# Editing a nanobody against a PqqD family protein

Target, a PqqD family protein from Desulfovibrionaceae: MWFKRRPAKPVEPAHADPPENVEERRRNLDMRPARNRLVREERTEQGFARLIYLSAYKPWFAGVARRLGMWDGKPLERKLELDELGTFCWELIDGRNSVRDVAARLAGHYGLPGREAELAVAGFLRELGRRGIVGLRD

Starting binder, a nanobody (VHH): EVQLQESGGGLVQAGGSLRLSCAASGSSISTKSMGWYRQAPGKQREVVAVILSDGSTGYVDSVKGRFTISRDNAKNTVYLQMNSLKPEDTAVYYCNVIVFVRFGPREWGKGTLVTVSS

This is the structural model for those sequences.
């Protein structure tokens, strides 16, 4: 029986949906994300970023697929699109801005509540981090 | 999955008002963050107003105090009340779900044209 890993759901701007340890959130806000230099970037017709990255594909069926000769074991190239809010945040990811800095810029530019912007940016970066698109630096 | 149809645009004199509607079908928008975007000729599409799933709203500075985004979940519709319109508000206006990341290309409606004459 085969199942595919479902694509991650799009990340919405903040709603305090995942419970988050307050102390862990504060430490995460001071981390400084940096882009994975292997990620390629395109622009949509609307000017939004499209990121092309290599998936570290490793669920249980990846091993089975390779053993059956159905996959050569090389990483799969994947694409995802950012909307304007995601593109705005992506342009600020430079290894120098903290998560807190990115969230403050998002909140100020779009007039969003600060706490909600922090949650949204943290969620966004978590999704990019899971995909190897960004890494965090202290 | 959600289909969105914008309406309510038109020609209006500076200082006037318009109310845009974004009717959704195919799925409920009551738990989604929604936004109004605009695109002026030769410019990139930009978000001008957002309404988050919890009802919080946000606006870019150029429209703050003049535009109001709202939602009617019973009608599955989002609105943009635009007051004190200026010629620089002239654009095609679109609504969409506000997300940071999606897989696959973004689907857009045809939009609704707002023209503000001086």
């Amino acid at each position: 029986m085969w199942f595919k890993r479902r694509p991650a759901k799009p990340v919405e701007p903040a709603h305090a949906d995942p419970p988050e340890n307050v102390e862990e959130r504060r430490r995460n806000l001071d981390m400084r994300p940096a882009r994975n230099r292997l990620v390629r970037e395109e622009r949509t017709e609307q000017g939004f970023a499209r990121l092309i990255y290599l998936s570290a594909y490793k669920p249980w069926f990846a091993g089975v697929a390779r053993r059956l000769g159905m996959w050569d074991g090389k990483p799969l190239e994947r694409k995802l699109e950012l909307d304007e809010l995601g593109t705005f945040c992506w342009e600020l990811i430079d290894g120098r801005n903290s998560v807190r800095d990115v969230a403050a810029r998002l909140a100020g530019h779009y007039g969003l509540p600060g706490r909600e912007a922090e949650l949204a940016v943290a969620g966004f970066l978590r999704e990019l981090g899971r995909r190897g698109i960004v890494g965090l630096r202290d | 999955e959600v289909q969105l149809q914008e309406s309510g645009g038109g020609l209006v004199q500076a200082g006037g008002s318009l109310r845009l509607s974004c009717a959704a079908s195919g799925s409920s928008i009551s738990t989604k963050s929604m936004g109004w975007y605009r695109q002026a000729p030769g410019k990139q599409r930009e978000v001008v107003a957002v309404i988050l799933s919890d009802g919080s709203t946000g606006y870019v500075d150029s429209v703050k105090g003049r535009f109001t985004i709202s939602r009617d979940n019973a009608k599955n519709t989002v609105y943009l009340q635009m007051n004190s319109l200026k010629p620089e508000d002239t654009a095609v206006y679109y609504c969409n779900v506000i997300v940071f990341v999606r897989f696959g290309p973004r689907e857009w409606g045809k939009g609704t044209l707002v023209t503000v004459s001086s």

The target site comprised an edge bearing Glu81 and Asp83, a largely hydrophobic helical surface including Leu85, Leu106 and Phe124, and a stretch from Tyr110 to Glu116. The binder's CDR3 met the first two and its CDR2 the third. Numbering is sequential along each chain, including the nanobody.

Nothing here was made or assayed; all structures and binding effects were computed. Each variant was built from and compared with the reference, the best design so far.

## 1. p.Phe103Gly

Predicted binding was much weaker with p.Phe103Gly. In CDR3, Phe103 had rested against target Ala8, Leu80 and Arg131; the variant could not be placed reliably. Glycine may have left the loop too flexible.

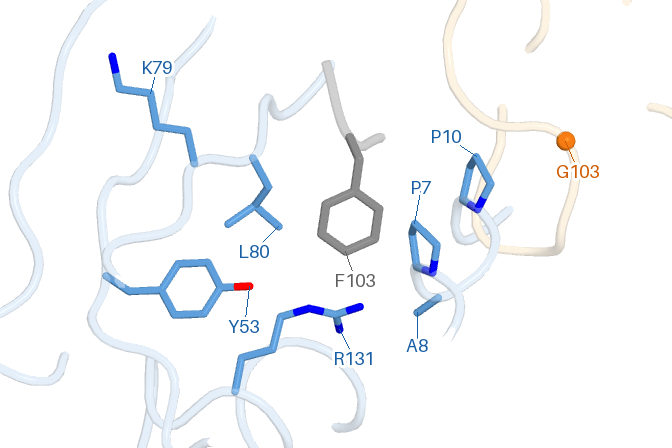
p.Phe103Gly overlaid on the earlier pose near target Ala8, Leu80 and Arg131, with the old side chain gray, the new orange and target residues blue. Each close-up shows one of several predicted models, with close polar atoms joined by dashes; the text counts only contacts that most of the models share.

## 2. p.Phe100His

The edit p.Phe100His was predicted to be severely damaging. This CDR3 phenylalanine had nestled among target Leu85, Gly86, Cys89, Leu106, Ala120 and Phe124. Histidine gave no dependable model, plausibly because its polar ring suited that hydrophobic pocket poorly.

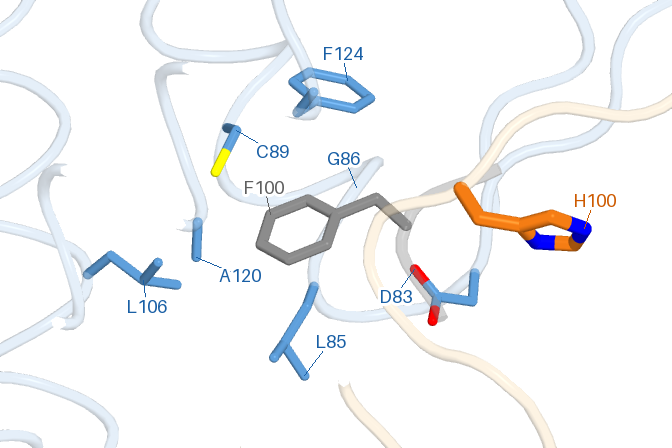
p.Phe100His with target Leu85, Cys89, Leu106 and Phe124.

## 3. p.Leu52Ile + p.Gly58Lys

The CDR2 pair p.Leu52Ile + p.Gly58Lys scored far below the reference. Leu52 had contacted target Pro13, Leu112 and Glu116, while Gly58 skimmed target residues 110–112. The new binding geometry was uncertain; either altered branching at 52 or added bulk at 58 could have interfered.

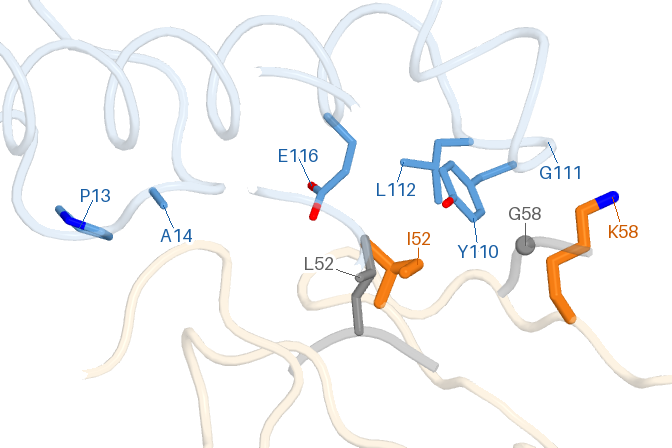
p.Leu52Ile + p.Gly58Lys with target Tyr110, Leu112 and Glu116.

## 4. p.Ser33Glu + p.Phe100Tyr

Predicted affinity decreased sharply with p.Ser33Glu + p.Phe100Tyr, and no clear pose emerged. Ser33, in CDR1, had grazed target Glu12 and Pro13. Glutamate might have repelled Glu12, or tyrosine's hydroxyl might have fitted the pocket badly.

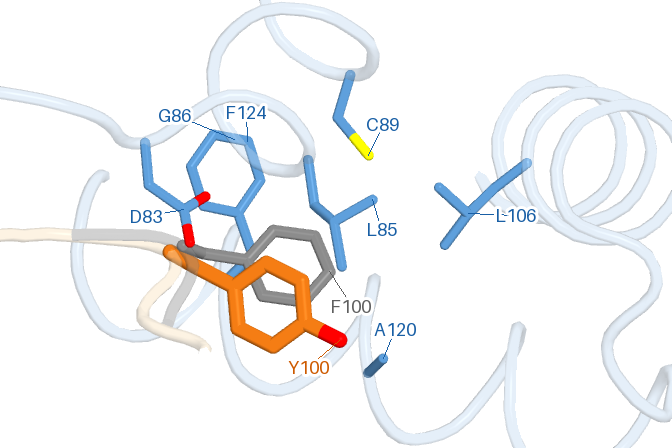
p.Phe100Tyr with target Leu85, Leu106, Ala120 and Phe124.

## 5. p.Thr57Arg + p.Gly58Phe

The variant p.Thr57Arg + p.Gly58Phe was far inferior by the score. Both original CDR2 residues had brushed target Gly111. The variant's placement was unresolved, perhaps because two large side chains crowded that loop.

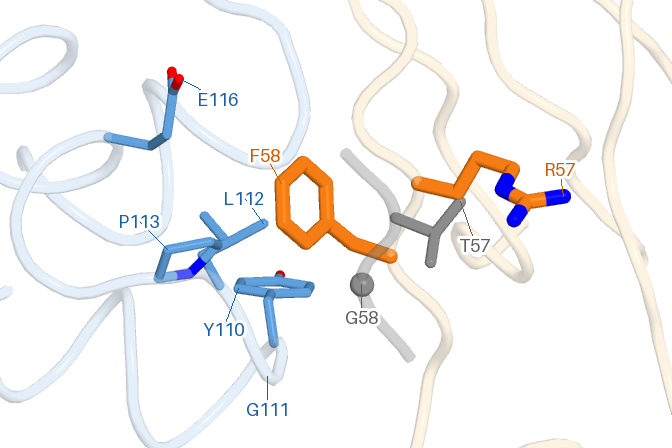
p.Thr57Arg + p.Gly58Phe with target Tyr110, Gly111 and Leu112.

## 6. p.Val99Pro + p.Arg102Lys

With p.Val99Pro + p.Arg102Lys, predicted binding was far weaker. The main chains of these CDR3 residues had hydrogen-bonded to target Asp83 and Glu81, respectively, and the variant yielded no trustworthy complex. Proline, which lacks an amide hydrogen and restricts the backbone, was the likelier cause, though it was not tested alone.

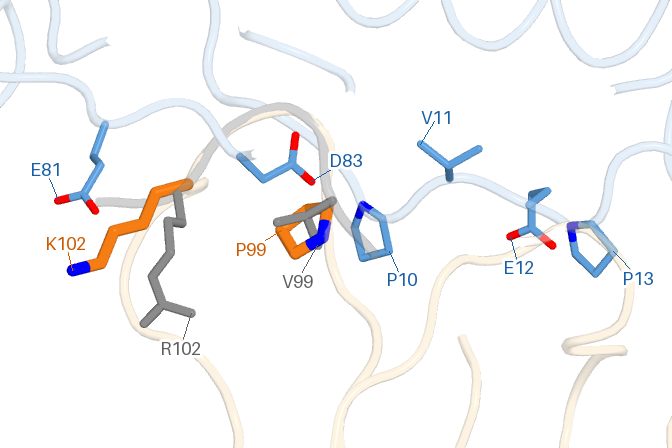
p.Val99Pro + p.Arg102Lys with target Pro10, Glu81 and Asp83.

## 7. p.Pro105Leu

The single edit p.Pro105Leu scored far below the reference and left the pose in doubt. Pro105 had only grazed target Glu81, so contacts explained little. Its ring may instead have shaped CDR3.

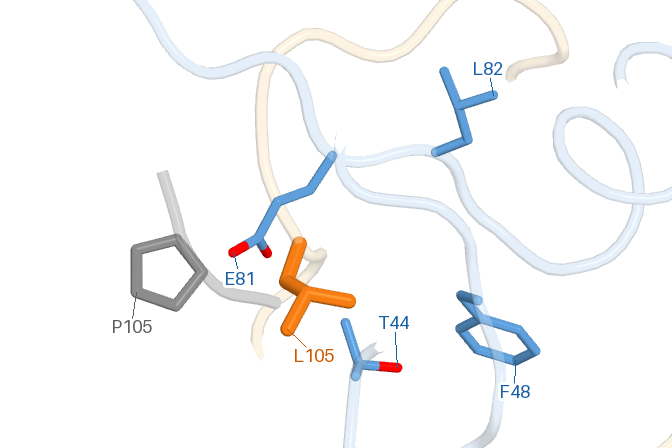
p.Pro105Leu with target Phe48, Glu81 and Leu82.

## 8. p.Ser56Leu + p.Phe103Pro

Predicted affinity increased with p.Ser56Leu + p.Phe103Pro, which became the reference. In CDR2, Ser56 had touched target Pro113, whereas leucine lay against Glu116. Pro103 gave up the phenylalanine's packing and only skimmed target Lys79 and Leu80. Binder Arg45 gained a main-chain hydrogen bond with target Gln46.

Neither edit could be credited alone, but the aromatic ring at 103 was evidently dispensable here. Proline may have supplied a restraint that glycine lacked.

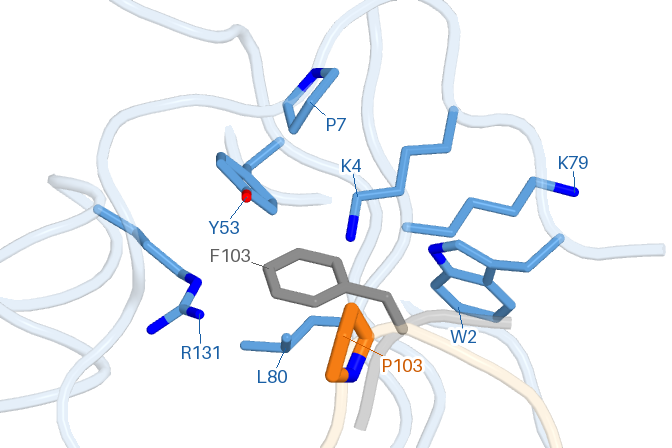
p.Phe103Pro with target Lys79, Leu80 and Arg131.

## 9. p.Val99Glu

The edit p.Val99Glu was predicted to be strongly advantageous and was carried forward. Like valine, glutamate bonded to target Asp83 through its backbone. Binder Phe100 gained another hydrogen bond to Asp83 and Pro103 settled against target Leu80, while framework Gln44 lost its packing on target Gly47 and Arg45 its new hydrogen bond. The glutamate side chain found no evident partner, so the benefit may have come indirectly, through the seating of CDR3.

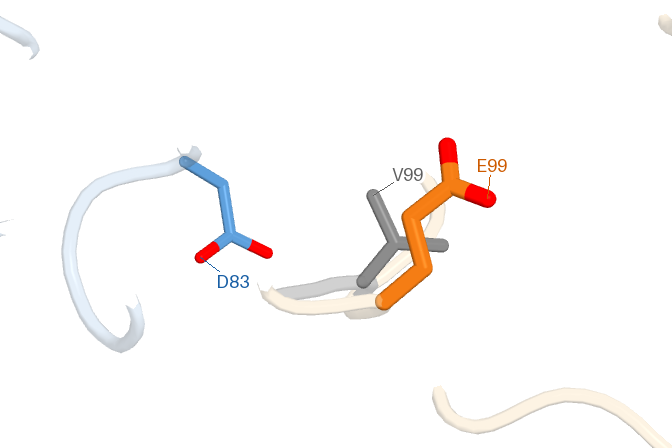
p.Val99Glu with target Asp83.

## 10. p.Glu99Tyr

Predicted binding became much weaker with p.Glu99Tyr. Tyrosine could in principle have kept the backbone bond to target Asp83, yet no reliable pose was found. Its bulky ring may have disturbed the loop.

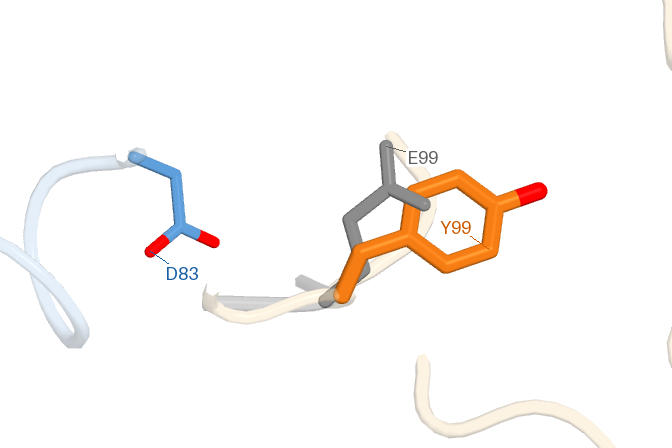
p.Glu99Tyr with target Asp83.

## 11. p.Leu56Phe + p.Arg102Glu

The variant p.Leu56Phe + p.Arg102Glu scored far below the reference. Phe56, like leucine, contacted target Pro113 and Glu116. Glu102 kept the main-chain bond with target Glu81 but brought negative charge close to Asp83, making repulsion a plausible cause. Binder Tyr37, Arg45 and Val101 also lost packing against target Phe48, Gln46 and Glu127, respectively.

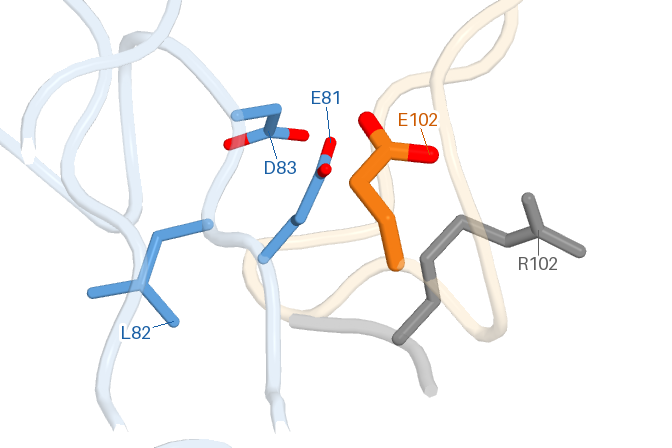
p.Arg102Glu with target Glu81, Leu82 and Asp83.

## 12. p.Asp54Ser + p.Leu56Ser

The pair p.Asp54Ser + p.Leu56Ser was superior by the score and became the reference. Asp54, in CDR2, had held a negative charge near target Glu116; serine replaced this with a hydrogen bond. The restored Ser56 also bonded to Glu116 and kept leucine's contacts with that residue and Pro113. Together, relief of repulsion and the new bonds probably outweighed the loss of binder Pro103's packing against target Leu80.

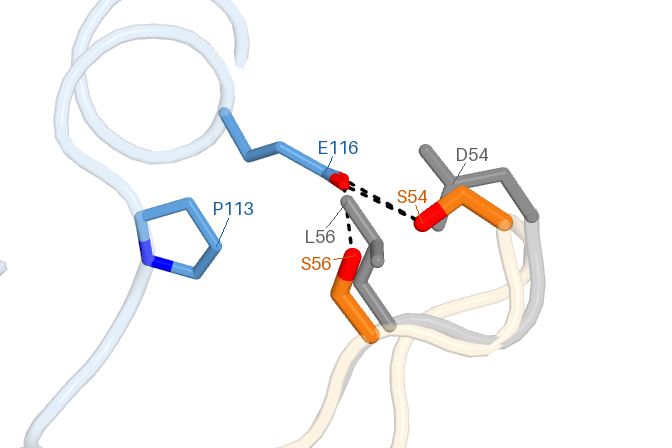
p.Asp54Ser + p.Leu56Ser with target Pro113 and Glu116.

## 13. p.Ser54Thr + p.Gly104Ala

The edits p.Ser54Thr + p.Gly104Ala were predicted to be tolerated, without a clear gain, and the reference stood. Threonine preserved the hydrogen bond to target Glu116 and added packing there. In CDR3, Ala104 only brushed target Glu81, as glycine had. Binder Arg106 lost its salt bridge with target Asp83, so small effects may have cancelled.

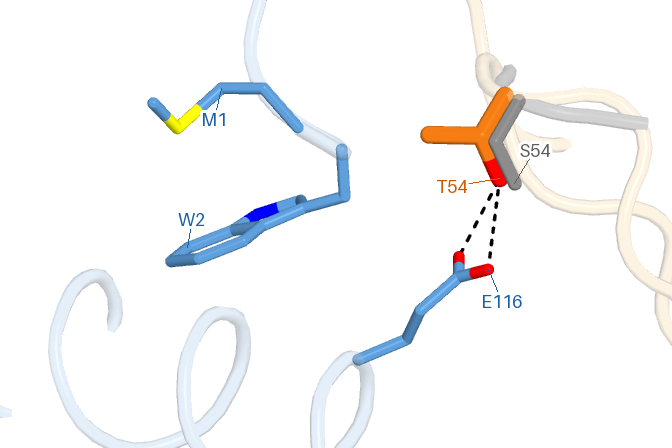
p.Ser54Thr with target Met1, Trp2 and Glu116.

## 14. p.Leu52Ile + p.Gly58Leu

Predicted affinity decreased steeply with p.Leu52Ile + p.Gly58Leu, and the complex was poorly defined. Leu52 had lain against target Leu112 and Glu116. Charged, aromatic and aliphatic replacements of Gly58 had now all fared badly, suggesting little room beside target residues 110–112, although a second edit accompanied each.

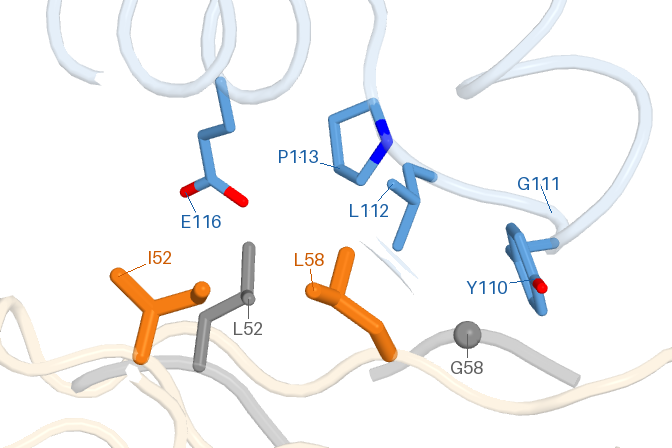
p.Leu52Ile + p.Gly58Leu with target Tyr110, Gly111, Leu112 and Glu116.

## 15. p.Val50Ile

The CDR2 edit p.Val50Ile scored about level with the reference and was not retained. Valine had contacted target Leu85; isoleucine also reached Tyr110 and Leu112. This hydrophobic patch accommodated the extra carbon, but broader contact brought no predicted benefit.

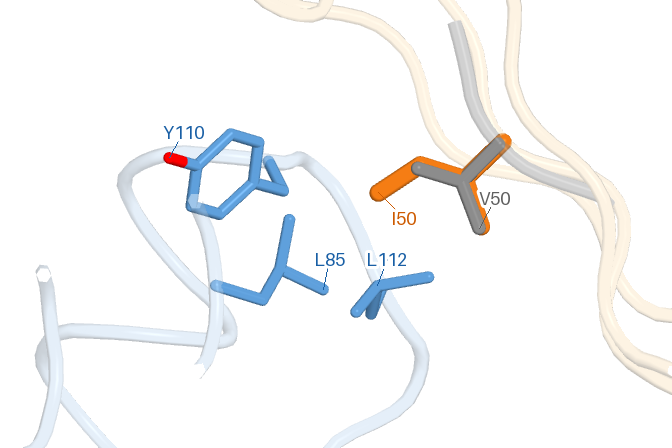
p.Val50Ile with target Leu85, Tyr110 and Leu112.

## 16. p.Ser54Gly + p.Phe100Ile

The combination p.Ser54Gly + p.Phe100Ile was predicted to be highly damaging. Gly54 lost the hydrogen bond to target Glu116. Ile100 kept the backbone bonds to target Asp83 and contact with Leu85 and Phe124, but no longer reached Gly86, Cys89, Leu106 or Ala120. Binder Arg106 also lost its salt bridge. An underfilled pocket and the missing bonds may all have contributed.

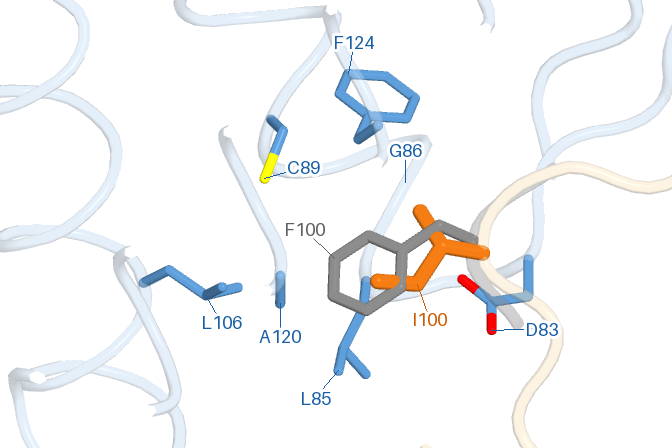
p.Phe100Ile with target Asp83, Leu85, Leu106 and Phe124.

## 17. p.Phe100Lys

With p.Phe100Lys, predicted binding was far weaker, and no credible pose remained. Replacing the ring with a flexible, charged side chain probably cost both shape complementarity and favorable burial in the target's hydrophobic pocket.

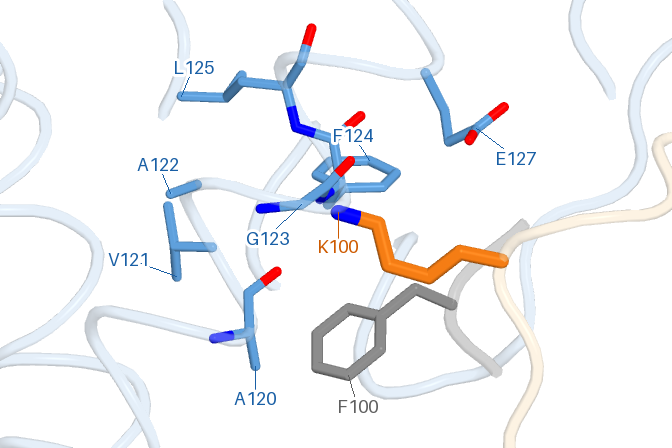
p.Phe100Lys overlaid on the earlier pose near target Ala120, Phe124 and Glu127.

## The final design

Variant 12 was the best overall, scoring far above the start with a confidently modelled interface. Its net edits were p.Asp54Ser + p.Val99Glu + p.Phe103Pro.

Final binder: EVQLQESGGGLVQAGGSLRLSCAASGSSISTKSMGWYRQAPGKQREVVAVILSSGSTGYVDSVKGRFTISRDNAKNTVYLQMNSLKPEDTAVYYCNVIEFVRPGPREWGKGTLVTVSS

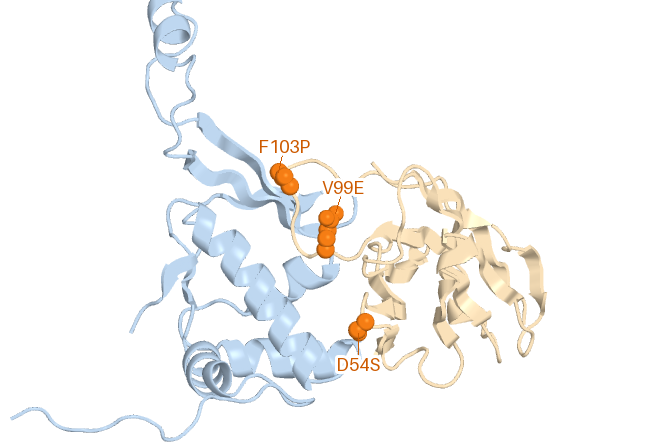
The final complex, with the target pale blue, the binder pale orange and side chains that differ from the start as orange spheres.

## What the target wants from a binder

The predictions favored phenylalanine at binder position 100, filling the pocket around target Leu85, Cys89, Leu106, Ala120 and Phe124, with Val101 packed alongside. The backbone of binder residues 99, 100 and 102 held target Asp83 and Glu81. Glutamate was preferred at 99, and prolines at 103 and 105 may have steadied the loop.

In CDR2, the models favored small hydroxyl side chains facing target Glu116: serine or threonine at 54 and serine at 56. They also supported valine or isoleucine at 50 and keeping Leu52 and Gly58. Binder Val47 and Tyr59 added backbone bonds to target Glu84 and Tyr110, while Tyr37, Arg45 and Trp108 covered target Gln46 and Phe48; these positions were never varied.

The predictions argued against polar, charged or smaller residues at 100, glycine at 103, and tyrosine at 99. Less certainly, because the edits came in pairs, they disfavored proline at 99, bulk at 58, and acidic side chains at 54 or 102, where they faced the target's own carboxylates.